# Side-chain replacements in a nanobody against an archaeal 4VR domain protein

The starting design is a 117-residue nanobody modelled against a 4-vinyl reductase (4VR) domain-containing protein from a Nitrososphaerota archaeon. All structures and outcomes here are computed, and none is measured.

Target: MQQPDSVQLPKIEDFYDLSYESGEIHLRGVKGRAFMLPTKAWATLRASLSHLFKENAIQFMSHAGYAVGISFVEQTQKLEGKPKKLLRILLSIAKTSGWGHFSIEGDTDNGTQLTVIAKNCSFCHNETSTESPVCYFLVGFVNGLVDSLYGKPHTAAETRCGGMGGETCEIKIRELRPATGGETRGSNDRIVTRKSGAEESRS

Starting design: QVQLQESGGGLVQPGGSLRLSCAASGSISILYRVGWYRQAPGKQREPVAISRDVIKASYAEPVKGRFTISRDNAQNKVYLQMNSLKPEDTAVYYCWLHQFGSEEASWGQGTQVTVSS

A model of the two together, with the target as the first chain:
């Protein structure tokens, strides 16, 4: 959540340090270097992976996004507070990085069921009328953020995608649920209390 | 769908060790993450450890430093080495496996671990 009313609206360059001499870009508040990739280059990368790997491209992109999401939590400095506040901060950094505009719905206090909504999503910007959702990297990324922040594993899926012609991308995220022959599921989901500190090495 | 079977549970004295094993009926490649949950009597099922192969494993705070998860992709097995066991570790331990991009995970039937003098 950004600073309130009497403050001048932030400019995107307020979040970057660019060195012409070295060709380095740094995101303020995040360790390490950054670089920019045009959305069309991303679309080309996605299409190439889909052509080469077919349906397995989904797993590759989701895995890659998940790893990046975990890394992003680890690299972001001064993350203190409850999971829902931290999730908003991290998605705000993604916004200032040009990924789109994000909002969050659902059980943000306990993280049992969430929806992340992206407007102007960069990962499907150059797509039109795809047969199925295409933002698997972003799905993985958000899954990694949520697992890290709430201290437990989740599954995630894009249920609405701008690449299919929709207005937004919508990612539903649910706490990982038992699927064995017993039905002990559900009891974990409804009264689980977040355990602080247990997730330093979480997926 | 991959099927999972746990083994290696049992009765052990406080301070002892056990190694749980989970055999998968199919390949557990880098595209899978695997882990262990446990459920103590009268309590909710809770995560214990997660292995994501190329990403550092994570552990619940009560078991950190005492438990180690590992995987053998060639043998399609997941392990949980449990050292310095405490009565509070008494639970049914479930292994699980999830393929990235999927909405569903596979779960084992569970193996009982009892830590008692």
């Amino acid at each position: 959540m950004q600073q309130p009313d009497s403050v001048q609206l932030p400019k995107i360059e307020d979040f970057y340090d660019l060195s012409y001499e070295s060709g380095e870009i740094h995101l303020r508040g995040v360790k390490g270097r950054a670089f920019m990739l045009p959305t069309k280059a991303w679309a080309t990368l996605r299409a190439s992976l889909s052509h080469l790997f077919k349906e397995n491209a989904i797993q590759f992109m989701s895995h890659a996004g998940y790893a990046v999401g975990i890394s992003f939590v680890e690299q972001t400095q001064k993350l203190e507070g409850k999971p829902k506040k931290l999730l908003r901060i991290l998605l705000s950094i993604a916004k200032t990085s040009g990924w789109g505009h994000f909002s969050i719905e659902g059980d943000t206090d306990n993280g049992t069921q969430l929806t992340v909504i992206a407007k102007n999503c960069s990962f499907c910007h150059n797509e039109t009328s795809t047969e199925s959702p295409v933002c698997y990297f972003l799905v993985g990324f958000v899954n990694g953020l949520v697992d890290s922040l709430y201290g437990k594993p989740h599954t995630a899926a894009e249920t609405r995608c701008g690449g299919m012609g929709g207005e937004t991308c919508e990612i539903k995220i649910r706490e990982l649920r038992p699927a064995t022959g017993g039905e002990t599921r559900g009891s974990n989901d409804r009264i689980v209390t977040r355990k602080s500190g247990a997730e330093e090495s979480r997926s | 769908q991959v099927q999972l079977q746990e083994s290696g549970g049992g009765l052990v004295q406080p301070g002892g060790s056990l190694r749980l094993s989970c055999a998968a009926s199919g390949s557990i490649s880098i595209l899978y993450r695997v882990g262990w949950y446990r459920q103590a009597p009268g309590k909710q099922r809770e995560p214990v450890a997660i292995s994501r192969d190329v990403i550092k494993a994570s552990y619940a705070e009560p078991v950190k430093g005492r438990f180690t998860i590992s995987r053998d992709n060639a043998q399609n097995k997941v392990y949980l080495q449990m050292n310095s066991l405490k009565p509070e570790d008494t639970a049914v331990y479930y292994c699980w496996l999830h393929q990235f991009g999927s909405e569903e995970a596979s779960w084992g039937q569970g193996t009982q671990v009892t830590v008692s003098s």

Numbering is sequential along each chain and follows no antibody scheme. The nanobody's three CDR loops meet a helical stretch of the target running from Gln59 to Ala67, and CDR3 also follows the strand around target Thr155. Framework side chains cover the loops bearing target Pro153 and Leu176 to Pro178. Each round modifies the working design, the best so far.

## Round 1: I55Y and F100Q

Introduce I55Y and F100Q, and predicted binding declines. In CDR2, Tyr55 keeps target Ala67 but loses Tyr66. In CDR3, Gln100 retains target Ser62 and Tyr66 but gives up His63. A polar amide may cover this helix less well than a phenyl ring, although either replacement could be responsible.

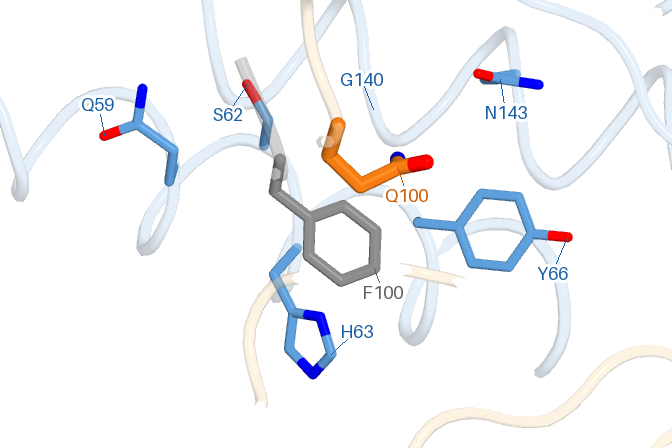
F100Q near target Ser62, His63 and Tyr66, with the old side chain gray, the new one orange and target residues blue. Dashes in these pictures mark polar contacts in a single prediction; some don't hold up in repeat predictions, and the text doesn't count them.

## Round 2: R33S

The predicted effect of R33S is much weaker binding. Arg33, in CDR1, forms a salt bridge with target Asp147, packs against Tyr66, and hydrogen-bonds to Tyr66 and the His154 backbone. With serine, no reliable complex emerges, probably because it lacks both the reach and the charge for this network.

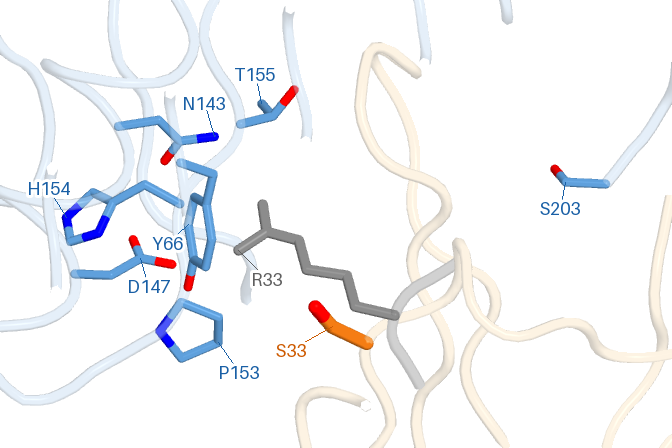
R33S near target Tyr66, Asp147 and His154.

## Round 3: Y59W and S102N

In silico, the predicted affinity of the Y59W/S102N variant is on par with the working design. Binder position 59, in CDR2, makes no lasting contact with either ring, and CDR3 position 102 only grazes target Thr155 either way. Their peripheral placement may explain the tolerance.

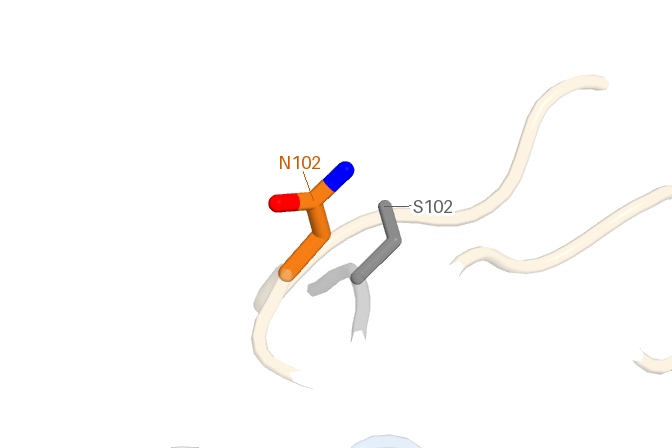
S102N, with no target residue close enough to draw.

## Round 4: L31F and I50F

Together, L31F and I50F appear beneficial to predicted binding. Phe31, in CDR1, meets target Gln59 and Phe60 as leucine did, while Phe50, in CDR2, adds target Lys152 to the existing Pro153 contact. As the pose adjusts, framework Tyr37 gains a hydrogen bond to the target's Leu176 backbone. Broader rings plausibly improve packing, but their contributions are not separated. Both join the working design.

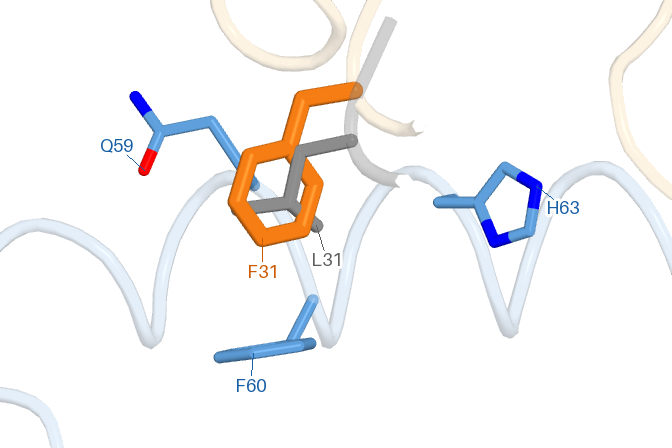
L31F near target Gln59, Phe60 and His63.

## Round 5: R33D, F50I and H98L

Relative to the working design, R33D, F50I and H98L greatly weaken the predicted association. The model finds no dependable pose, so even the CDR3 contact from position 98 to target Thr155 cannot be assessed. Asp33 would put a negative charge near target Asp147 and, given round 2, is the leading suspect.

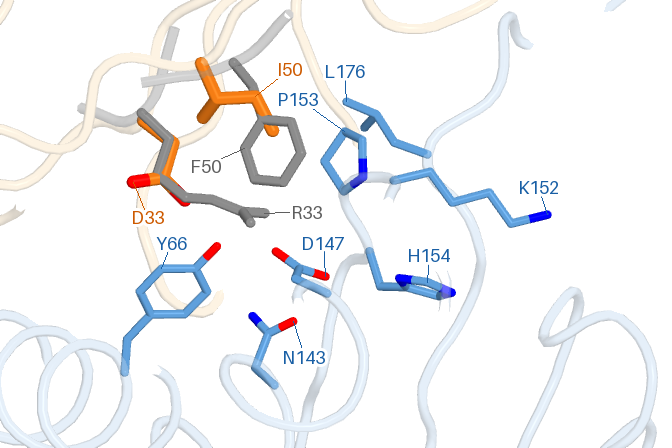
R33D and F50I near target Tyr66, Asp147, Lys152 and Pro153.

## Round 6: F31L, F50V and I55N

Next to the working design, the F31L/F50V/I55N variant is predicted to bind worse. Leu31 still meets target Gln59 and Phe60, but Val50 loses Lys152 and only brushes Pro153. Asn55 gives up isoleucine's packing on target Ala67 and Ile70. Reduced nonpolar coverage overall may account for the decline.

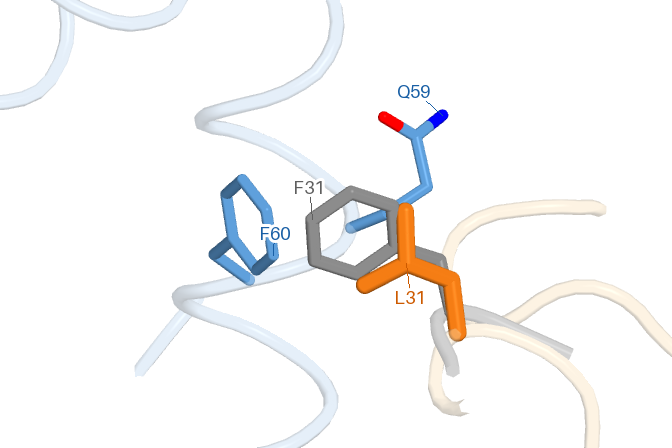
F31L near target Gln59 and Phe60.

## Round 7: I30L, F50A and D53S

Introduce I30L, F50A and D53S, and computed binding hardly shifts. CDR1 position 30 stays off the target, and CDR2 position 53 still only skims target His63. Ala50 loses the packing on target Lys152 and Pro153, and the contacts do not explain why this is tolerated. Phe50 therefore seems dispensable in this combination, although it stays in the working design.

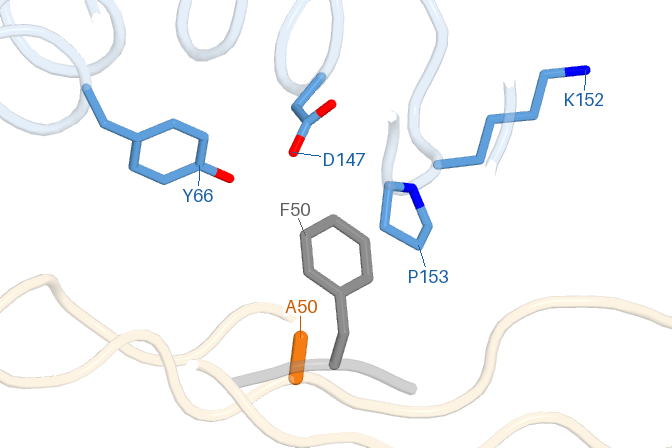
F50A near target Lys152 and Pro153.

## Round 8: R33I

The expected effect of R33I is far weaker binding. No trustworthy pose remains. Isoleucine offers nonpolar bulk, but it can neither pair with target Asp147 nor donate side-chain hydrogen bonds to Tyr66 and His154, which suggests that packing alone is insufficient here.

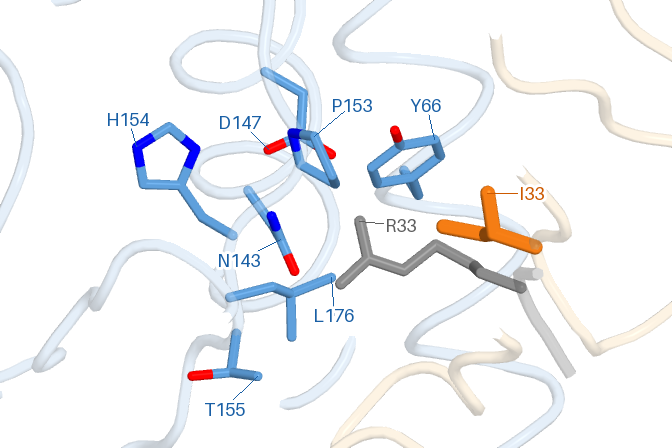
R33I near target Tyr66, Asp147 and His154.

## Round 9: Q99R

In silico, the Q99R variant's predicted affinity improves over the working design. The longer CDR3 side chain keeps its packing on target Gln59 and adds a hydrogen bond to Asn56. In the shifted pose, binder Arg52 leaves target Tyr66 and forms a salt bridge with Glu74, while the Phe100 backbone hydrogen-bonds to target Gln59. The gain may reflect this wider rearrangement as well as the direct bond. Arg99 is carried forward.

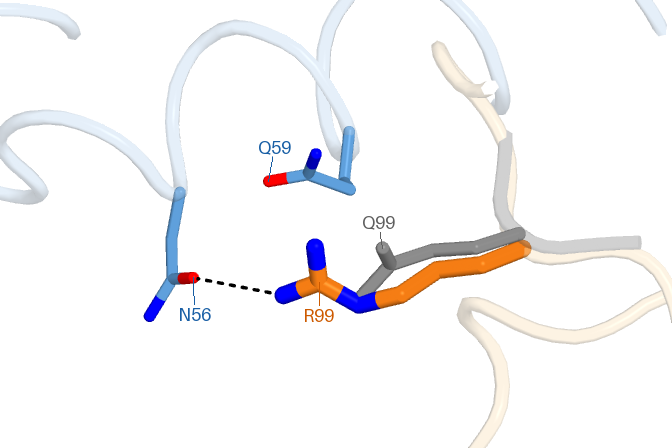
Q99R near target Asn56 and Gln59.

## Round 10: R52L, I55R and W96Y

R52L, I55R and W96Y together appear inconsequential for predicted binding. Leu52, in CDR2, keeps target Ile70 but loses the Glu74 salt bridge, suggesting that this pairing is optional. Position 55 has no steady partner before or after. In CDR3, Tyr96 covers target Pro153 and Leu176 as tryptophan did, so a smaller aromatic may suffice.

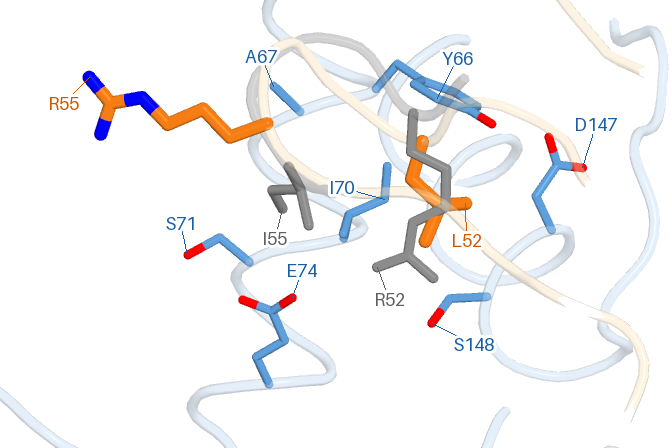
R52L and I55R near target Ala67, Ile70 and Glu74.

## Round 11: F31M, F100N and A105L

Relative to the working design, F31M, F100N and A105L sharply weaken the modelled association. Met31 retains target Gln59 and Phe60, while Leu105, in CDR3, trades target Leu176 for Pro178. Asn100 hydrogen-bonds to target Gln59 but abandons Ser62, His63 and Tyr66. As in round 1, losing the ring at position 100 is a plausible cause, though it is not isolated.

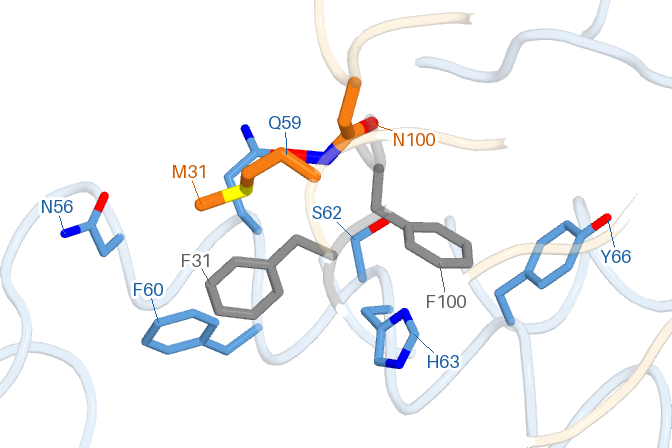
F100N and F31M near target Gln59, Phe60, Ser62, His63 and Tyr66.

## Round 12: R33Y

Next to the working design, the R33Y variant is predicted to bind far worse. Tyr33 packs on target Tyr66 and hydrogen-bonds to Asn143 and Asp147, but the salt bridge and the bonds to Tyr66 and His154 disappear. Neutral hydrogen bonding apparently cannot stand in for arginine's charge and geometry.

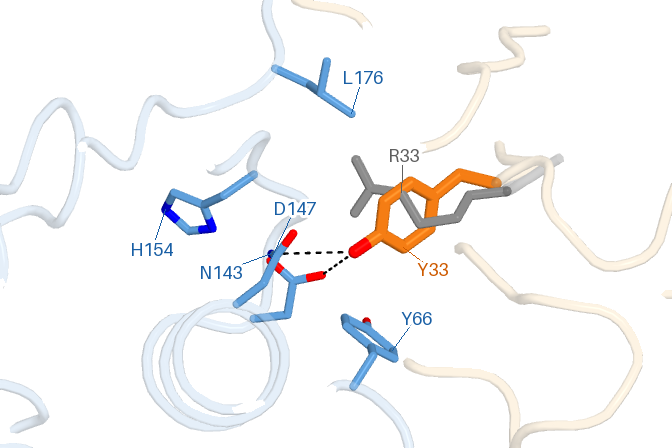
R33Y near target Tyr66, Asn143, Asp147 and His154, with the old binder laid onto the new pose.

## Round 13: R52H and D53E

Introduce R52H and D53E, and predicted binding stays about level. His52 exchanges target Ile70 and Glu74 for packing on His63 and Tyr66, with a hydrogen bond to His63. Glu53 loses aspartate's glancing contacts with that helix. The new interactions may offset the old.

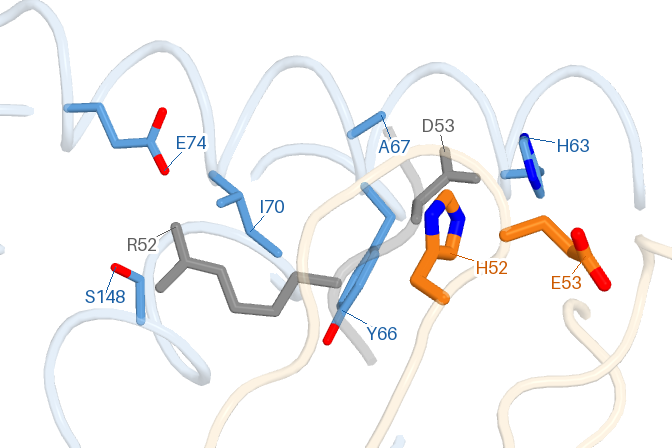
R52H and D53E near target His63, Tyr66, Ile70 and Glu74.

## Round 14: I30V, I55D and S102D

The predicted effect of I30V, I55D and S102D is stronger binding. Position 30 still only grazes target His63, position 55 remains without a steady partner, and Asp102 brushes target Gln59 and Ala156 instead of Thr155. The pose shifts, but these marginal contacts do not explain the gain. All three enter the working design.

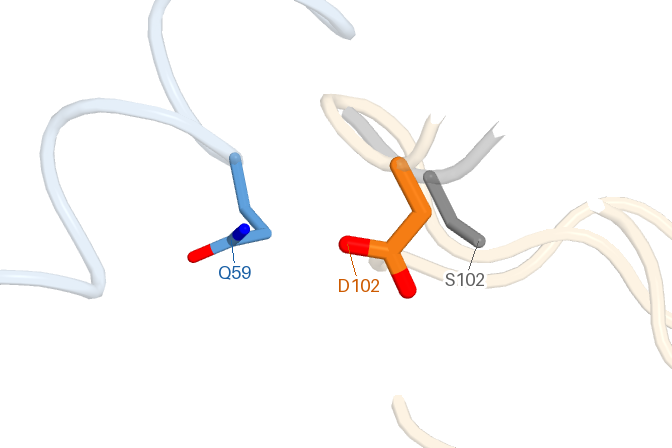
S102D near target Gln59.

## Round 15: F50L, F100V and G101D

In silico, the F50L/F100V/G101D variant's predicted affinity falls far below that of the working design. Leu50 loses target Asp147, Lys152 and Pro153. Val100 keeps target Ser62 and Tyr66 but loses His63 and the backbone bond to Gln59, and binder Glu104 loses its salt bridge to target Arg174. Asp101, in CDR3, lightly touches target residues including Ile58, Val139 and Glu158, where its charge and added bulk may fit poorly. The individual effects remain unresolved.

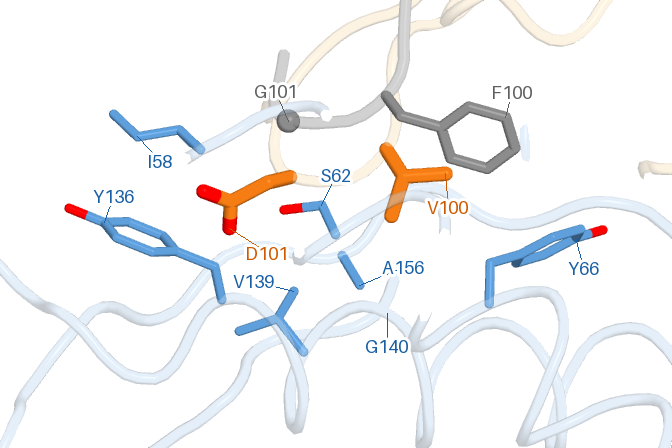
F100V and G101D near target Ile58, Ser62, Tyr66 and Val139.

## The final design

The best design comes from round 14 and carries I30V, L31F, I50F, I55D, Q99R and S102D. Its interface is modelled with confidence, and its predicted binding is far better than at the start.

Final design: QVQLQESGGGLVQPGGSLRLSCAASGSISVFYRVGWYRQAPGKQREPVAFSRDVDKASYAEPVKGRFTISRDNAQNKVYLQMNSLKPEDTAVYYCWLHRFGDEEASWGQGTQVTVSS

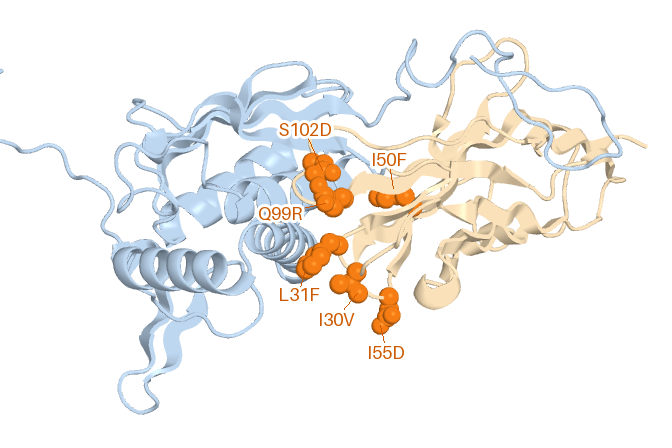
The final complex, with the target pale blue, the binder pale orange and side chains that differ from the start as orange spheres.

## What this target wants from a binder

Above all, the predictions favor arginine at binder position 33, linking target Asp147, Tyr66 and the His154 backbone. They also favor Arg99 beside target Gln59. Phenylalanine is preferred at 100, against target Ser62, His63 and Tyr66, and at 31, against Gln59 and Phe60, although both preferences rest on combined replacements.

The target's Pro153 and Leu176 to Pro178 loops are covered largely by aromatics: binder Tyr37, Phe50, Trp96 and Trp107. Of these, position 96 tolerates tyrosine and position 50 alanine in the combinations tried, while the framework pair is untested. Positions 52 and 53 seem permissive, and aspartates at 55 and 102 accompany an unexplained gain.

The predictions argue against exchanging Arg33 for a neutral or acidic residue and, more tentatively, against polar or smaller side chains at position 100.